# Nanobody mutations against a Myxococcota hemerythrin-like domain-containing protein

Target sequence: MSRPEALALQRTLTRSYPDEVSVIQTYREQHRKALEIAERLVAASDAAEDAKATRRTLSELAGALRVHLAMEDRSLYPALAKHTDATIRGTATRFQKEMGGLSDALQDYSQRWTSTAIAGDWAGFRSETRAIVRALDERIRREERELYPLL

Starting nanobody, numbered sequentially along the chain: QVQLVESGGGSVQAGGSLRLSCAASGYTGILYNMGWFRQAPGKEREGVAALNIIRSSTYYADSVKGRFTVSLDNAKNTVYLQMNSLKPEDTALYYCAAASFYNRRVLRPEEYNYWGQGTQVTVSA

Structure prediction before any mutation:
């Protein structure tokens, strides 16, 4: 199946423009940065020593992911949902649905864990932080192993 | 491949108790929610009780609050529904469900992507 508009976008994504190759590279860099912040957040949750500093790290992670998810939601996934290749469309549609769930989970997690809340319950914070970071890691791994290579 | 296996259904007189179990297996990722839903003949499937697995927070339909308790045994990946003070209107096919994505409307069936086969609960007057 071929659609002129989807084909044109695919050609833009794969053409040798200065920034085209860097779109996927930009997403991979954002993934690496988010995982580095997440590692610091997990370490802070284990140390259980400084709730205000830990909250700042949480805010840094939430901010990085908000920017990344917005770029994917506004640009990448809508274009891929109209891709001529059925495997790419199906993969992108499935991942777009799962991305929205992670964004909401992160928002609720960030709203729940104020510095006061963290200081009052380090064990609960550590448990939920590990779960959020595992979800992030799984999402990134699936994108980089299953979606990005198709592009 | 996630499998949800319900057990514990049966017949009981009004005022009685039953305990439902749902064992989850075969999932390698994250489950965010597990819940119990029910469908009586001629009615739509409705949420009964649910649990956010990460936070261990619980949610109940108004019609069962104070009578039903949902709980999780992490070691066995099993969620339970303790049903006390059963009424004839609790008669239904009870389904276990799980969600691999996060959602805020945990008692809505459309927010769940894995379903068990159901176990019958019959409450006689």
């Amino acid at each position: 199946m071929s659609r002129p508009e989807a084909l044109a976008l695919q050609r833009t994504l794969t053409r040798s423009y200065p920034d085209e190759v860097s779109v996927i590279q930009t997403y991979r860099e954002q993934h690496r940065k988010a995982l580095e912040i997440a590692e610091r957040l997990v370490a802070a949750s284990d140390a259980a020593e400084d709730a205000k500093a830990t909250r700042r790290t949480l805010s840094e992670l939430a901010g990085a992911l908000r920017v990344h998810l917005a770029m994917e939601d506004r640009s990448l996934y809508p274009a891929l949902a109209k891709h001529t290749d059925a495997t790419i469309r199906g993969t992108a549609t499935r991942f777009q649905k799962e991305m929205g769930g992670l964004s909401d989970a992160l928002q609720d997690y960030s709203q729940r864990w104020t510095s006061t809340a963290i200081a009052g319950d380090w064990a609960g914070f550590r448990s939920e932080t590990r779960a959020i970071v595992r979800a992030l890691d799984e999402r990134i791994r699936r994108e980089e192993r299953e979606l990005y290579p198709l592009l | 491949q996630v499998q949800l296996v319900e057990s514990g259904g049966g017949s009981v007189q009004a005022g009685g108790s039953l305990r439902l179990s749902c064992a989850a297996s075969g999932y390698t990722g994250i489950l965010y929610n597990m819940g119990w839903f029910r469908q009586a003949p001629g009615k739509e499937r409705e949420g009964v009780a649910a649990l956010n697995i990460i936070r261990s927070s619980t949610y109940y339909a108004d019609s069962v609050k104070g009578r039903f308790t949902v709980s999780l045994d992490n070691a066995k990946n099993t969620v339970y529904l303790q049903m006390n003070s059963l009424k004839p209107e609790d008669t239904a096919l009870y389904y276990c469900a799980a969600a691999s994505f996060y959602n805020r409307r945990v008692l809505r069936p459309e927010e769940y992507n894995y379903w068990g086969q159901g176990t019958q609960v019959t409450v006689s007057a």

Nothing was assayed: all structures and effects on binding were predicted computationally.

## CDR3 and the neighbouring loops

The first mutant carried isoleucine in place of Gly29, glycine in place of Ala99, tyrosine in place of Phe101 and lysine in place of Tyr102, and was predicted to bind about as tightly as the baseline, the starting nanobody. In CDR3, Tyr102 had lain against the target's Gly101, Asp104, Ala105 and Asp108, hydrogen-bonding to the last. In a shifted pose, the new Tyr101 took over that bond, while Lys102 formed the salt bridge to target Asp104 that binder Arg104 lost. Contacts seemed largely to have been traded, and the baseline stayed.

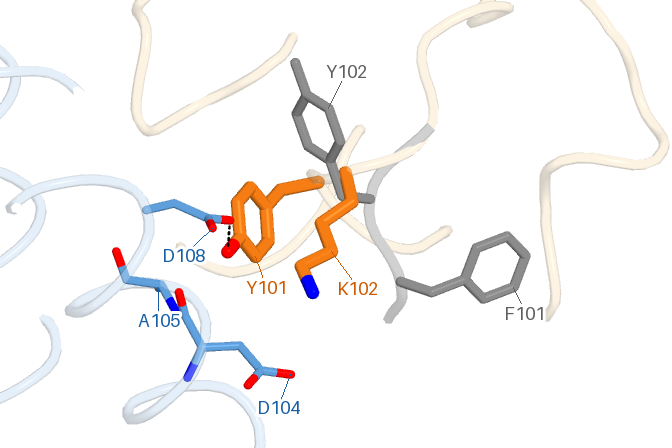
Lysine in place of Tyr102 and tyrosine in place of Phe101 by target Asp104, Ala105 and Asp108, with the old binder overlaid on the new pose (old side chains gray, new orange, target blue). The close-ups each come from a single predicted structure, whose polar contacts are dashed; the text follows the consensus of the predictions, so the two can differ.

Binding was next examined with tyrosine in place of Ile30, glutamine in place of Arg55, tryptophan in place of Phe101 and phenylalanine in place of Tyr102, and the result was a predicted loss. No reliable pose emerged. Phenylalanine lacks the hydroxyl that could bond to target Asp108, but any of the four mutations might have been responsible.

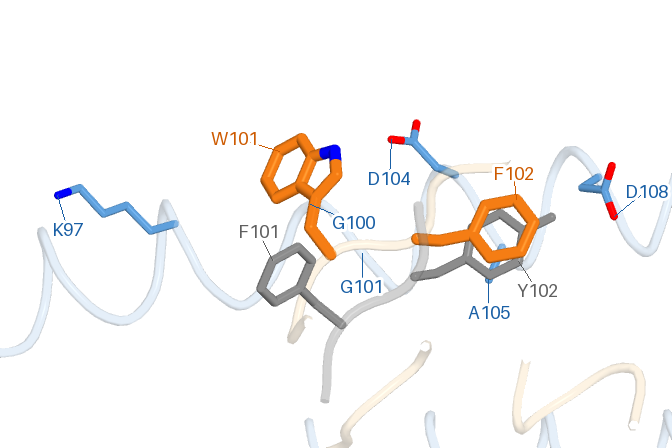
Phenylalanine in place of Tyr102 and tryptophan in place of Phe101, with target Lys97, Asp104 and Asp108.

According to the model, arginine in place of Gly29 with aspartate in place of Ile30 probably impaired recognition severely. In CDR1, Ile30 had rested on the target's helical Arg134 and Ala135. The mutant could not be placed with confidence, but aspartate would have brought a negative charge near target Glu138, a plausible liability.

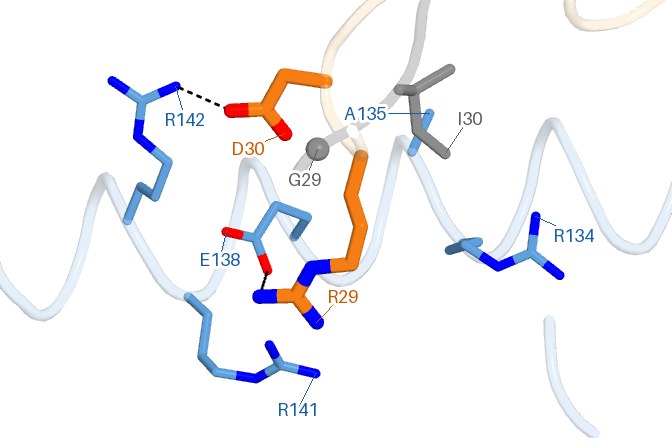
Aspartate in place of Ile30 and arginine in place of Gly29, with target Arg134, Ala135 and Glu138.

The mutant with aspartate in place of Tyr102 and lysine in place of Arg104 was a much weaker predicted binder than the baseline. Binder Arg104 had formed salt bridges with target Asp104 and Asp108 and a hydrogen bond with Gln107. Although the new pose was uncertain, aspartate might have been repelled by this acidic patch, and lysine bridges several partners less readily than arginine.

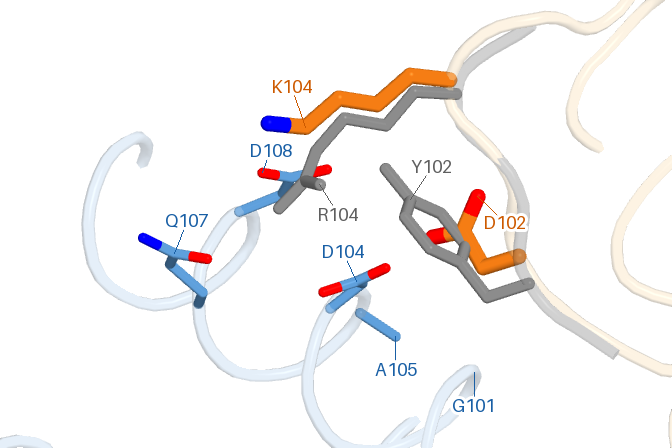
Aspartate in place of Tyr102 and lysine in place of Arg104, overlaid on the earlier pose by target Asp104, Gln107 and Asp108.

Valine in place of Ile54, glutamine in place of Arg55 and lysine in place of both Tyr102 and Arg104 gave a far looser predicted binder, with no dependable pose. In CDR2, Ile54 had contacted target Glu128 and Ala131, and Arg55 had lain against target Arg112. Removing that pairing of like charges did not rescue a mutant altered in two loops.

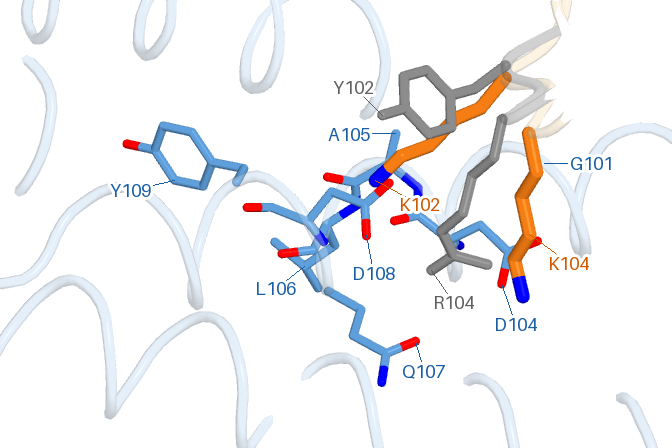
Lysine in place of Tyr102 and Arg104, overlaid on the earlier pose by target Asp104, Gln107 and Asp108.

For leucine in place of Ile30 with lysine in place of Arg55, the computed result was a loss of binding. Both mutations preserved chemical character, so side-chain shape may have mattered against target Ala135 or Arg112. The pose was too uncertain to tell.

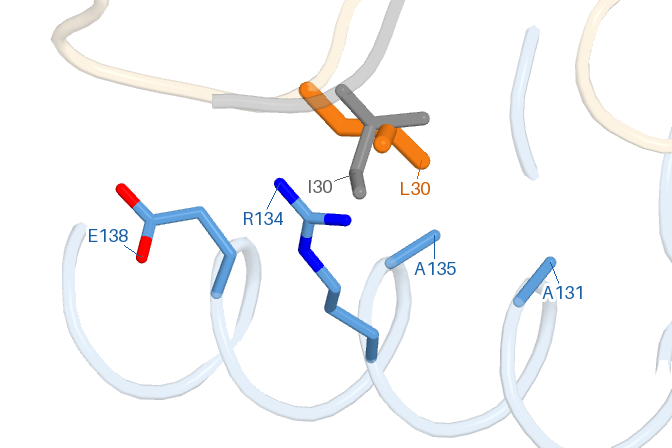
Leucine in place of Ile30, with target Arg134, Ala135 and Glu138.

Alanine in place of Gly29, tyrosine in place of Phe101 and lysine in place of both Tyr102 and Arg104 probably harmed recognition greatly, by the model's estimate, and left the pose unresolved. Tyr101 and Lys102 had been tolerated in the first mutant, which retained Arg104. This cast suspicion on losing the arginine, although positions 29 and 99 also differed.

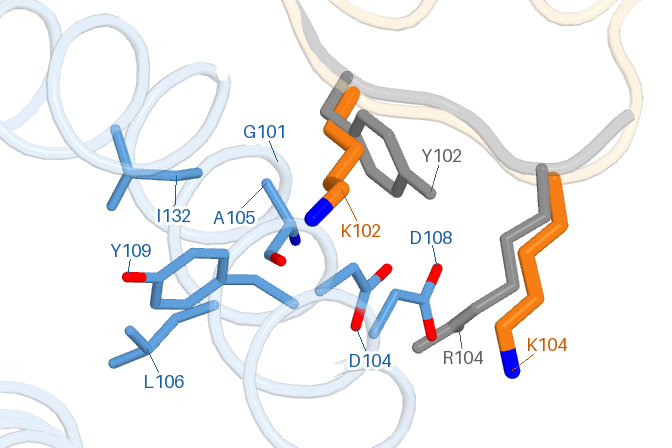
Lysine in place of Tyr102 and Arg104, overlaid on the earlier pose by target Asp104, Ala105 and Asp108.

## CDR1 and the helix bearing Glu138

With phenylalanine in place of both Ile30 and Tyr32, the nanobody was a stronger predicted binder and became the baseline. Phe30 kept the contacts with target Arg134 and Ala135 and added Glu138, to which its backbone hydrogen-bonded. Tyr32 had only grazed the target, whereas Phe32 settled against Leu102 and Ala135, a nonpolar surface likely to suit a ring without a hydroxyl. These gains apparently outweighed Ile54's lost contact with target Glu128.

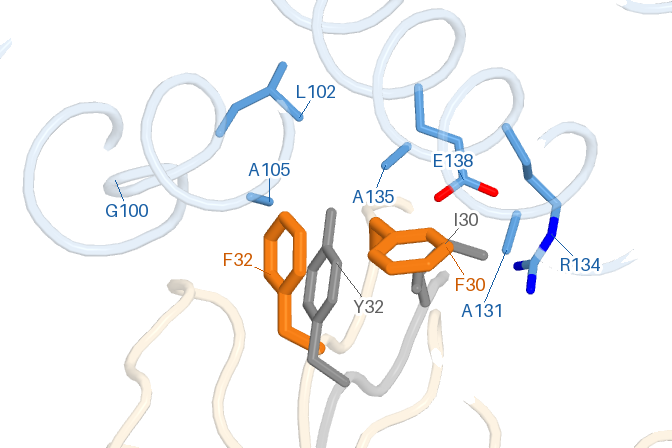
Phenylalanine in place of Ile30 and Tyr32, with target Leu102, Arg134, Ala135 and Glu138.

Alanine in place of Gly29 with glycine in place of Ser56 yielded a much looser binder in the prediction, with no trustworthy pose. Gly29 had merely brushed target Glu138 and Arg142, and Ser56 had made no lasting contact, so the contacts did not explain the loss.

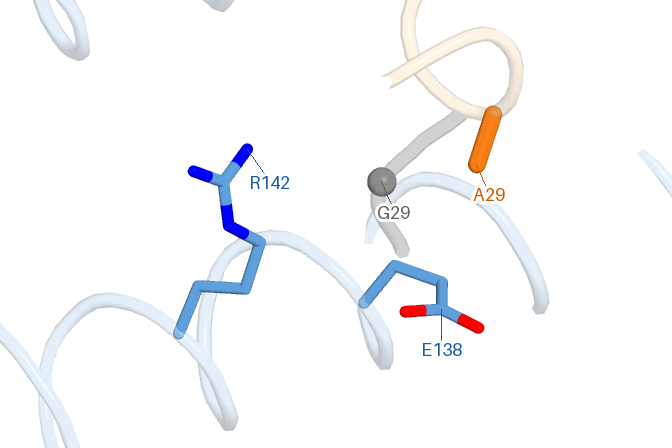
Alanine in place of Gly29, with target Glu138 and Arg142.

Threonine in place of Ala99 with valine in place of Tyr102 produced a large predicted loss and an uncertain pose. Ala99 had not steadily engaged the target. Valine could not have reproduced the tyrosine's side-chain bond to target Asp108, although threonine might also have disturbed CDR3.

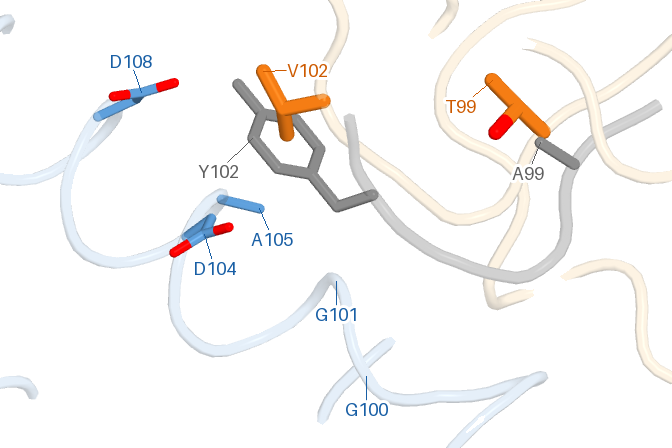
Valine in place of Tyr102 and threonine in place of Ala99, with target Gly101, Asp104 and Asp108.

In the model, alanine in place of Gly29, threonine in place of Ile53, arginine in place of Phe101 and serine in place of Arg108 probably enhanced recognition, and all four were carried forward. The pose shifted, bringing Ala29 against target Arg134, Ala135 and Glu138, while binder Tyr27 gained contacts with Glu138 and Arg142 and a hydrogen bond to Glu146. The other three new residues made little or no contact. Closer seating of CDR1 was a plausible cause, but Ala29 had also appeared in two weaker mutants and could not be credited alone.

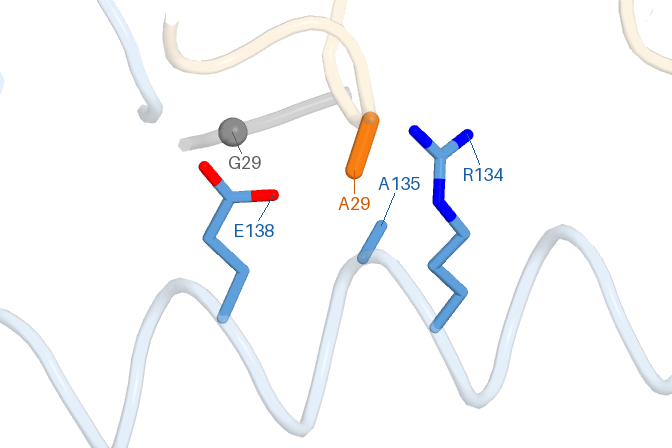
Alanine in place of Gly29 by target Arg134, Ala135 and Glu138, with the old binder overlaid on the new pose.

## The surface around Leu102 and Ala135

Set against this baseline, the mutant with isoleucine in place of Phe30 and lysine in place of Tyr102 was predicted to be far weaker. Phe30 had by then spanned target Met99, Ala135, Glu138 and Arg139, and Tyr102 had still bonded to Asp108. Both rings were removed together, and without a credible pose their contributions could not be separated.

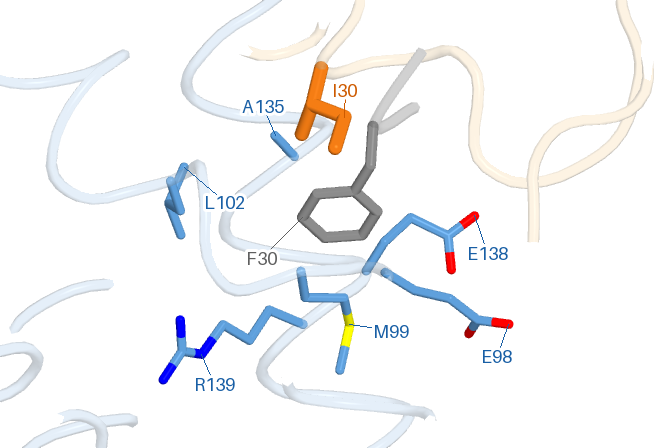
Isoleucine in place of Phe30, with target Met99, Ala135, Glu138 and Arg139.

Methionine in place of Phe32 with lysine in place of Arg55 made a much looser modelled binder. Met32 retained target Gly101 and Ala105 but lost Leu102, while Lys55 still faced the like charge of target Arg112. Binder Phe30 and Ile54 gained contacts with Arg142 and Ile132, respectively, to no apparent benefit. The flexible methionine may have covered the nonpolar patch less well than the ring.

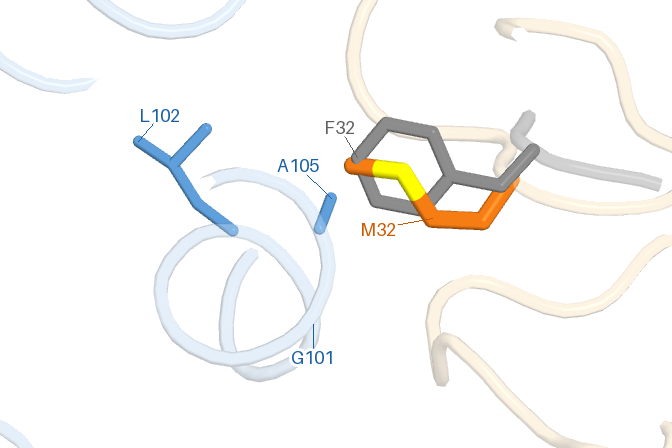
Methionine in place of Phe32, with target Gly101, Leu102 and Ala105.

For asparagine in place of Phe32 with aspartate in place of Asn113, the prediction was a large loss of binding, and the pose was indeterminate. Binder Asn113 had only skimmed target Lys97. A small polar amide would be a poor partner for target Leu102 and Ala105, making position 32 the likelier cause.

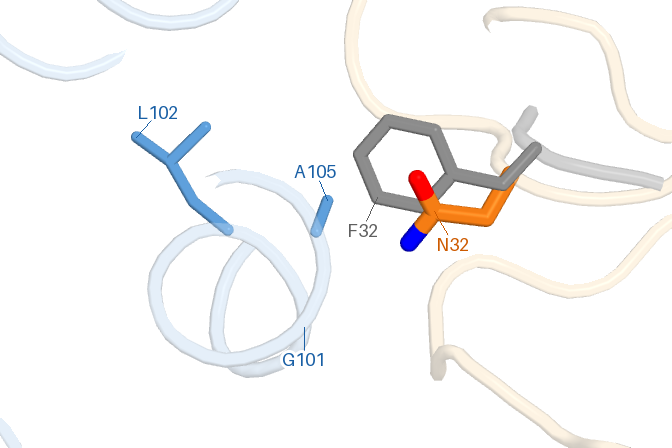
Asparagine in place of Phe32, with target Gly101, Leu102 and Ala105.

Tyrosine in place of Phe32 with valine in place of Tyr102 probably impaired recognition, according to the model. Like methionine, Tyr32 lost target Leu102. Val102 kept only target Ala105, giving up Asp104 and Asp108, and Ala29 lost Glu138. New contacts from binder Phe30 to Glu98 and from binder Arg101 to Gly100 apparently did not compensate.

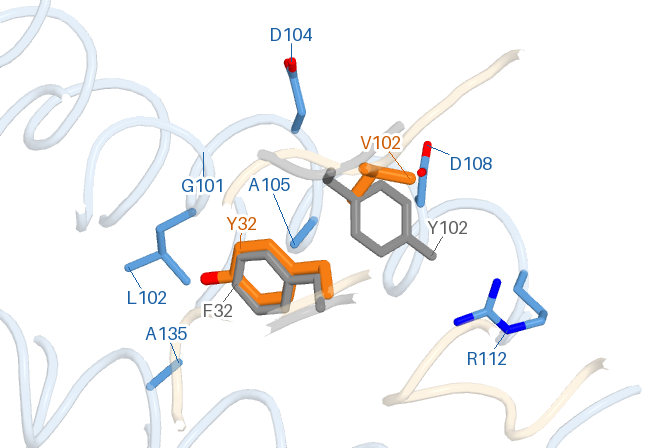
Tyrosine in place of Phe32 and valine in place of Tyr102, with target Leu102, Ala105 and Asp108.

The mutant with asparagine in place of Phe30 and alanine in place of Tyr102 was a stronger predicted binder and replaced the baseline. Asn30 gave up target Arg139 but kept Met99 and Ala135, hydrogen-bonding to the Ala135 backbone and, through both side chain and backbone, to Glu138. Ala29 added a backbone bond to Glu138, and binder Asn113 settled against Lys97. Ala102 made no steady contact, suggesting that the CDR1 network had made the tyrosine dispensable.

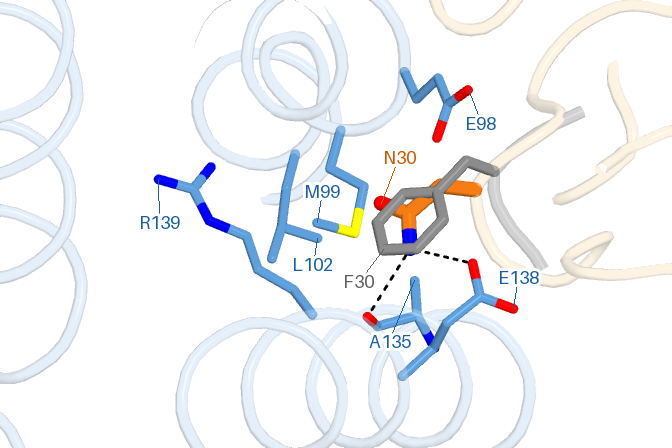
Asparagine in place of Phe30, with target Met99, Ala135 and Glu138.

## What the target asks of a binder

This last mutant was the best overall, with a confidently modelled interface and far stronger predicted binding than the starting nanobody.

Final sequence: QVQLVESGGGSVQAGGSLRLSCAASGYTANLFNMGWFRQAPGKEREGVAALNTIRSSTYYADSVKGRFTVSLDNAKNTVYLQMNSLKPEDTALYYCAAASRANRRVLSPEEYNYWGQGTQVTVSA

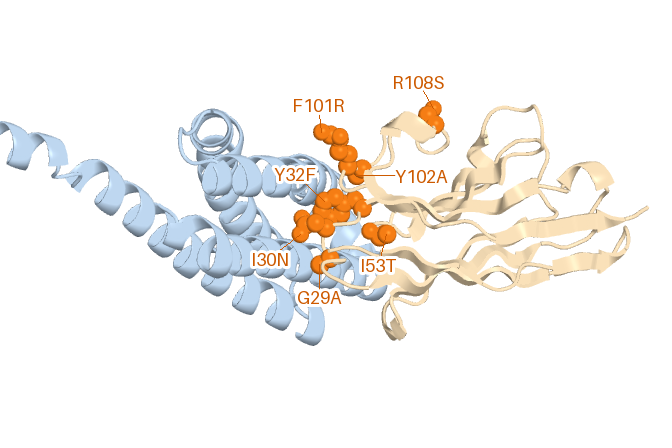
The final complex, with the target pale blue, the binder pale orange and side chains that differ from the start as orange spheres.

The predictions favored an interface carried by CDR1. The backbones of binder residues 28 to 30 bonded to target Glu138, with a small alanine at 29, a neutral hydrogen-bonding asparagine at 30 and Tyr27 reaching target Arg142 and Glu146. Position 32 favored phenylalanine against target Gly101, Leu102, Ala105 and Ala135. Support came from the nonpolar Ile54 on target Glu128, Ala131 and Ile132, and from the polar Ser100 and Asn113 at target Lys97.

The predictions argued against methionine, asparagine or tyrosine at binder position 32, and against aspartate at 30 or 102. Every mutant replacing binder Arg55 or Arg104 also fared worse, although Arg55 faced a like charge and Arg104 was not among the final contacts. Tyr102 was best relinquished alongside Asn30. Because no mutation was tested alone, these preferences remained inferences from combinations.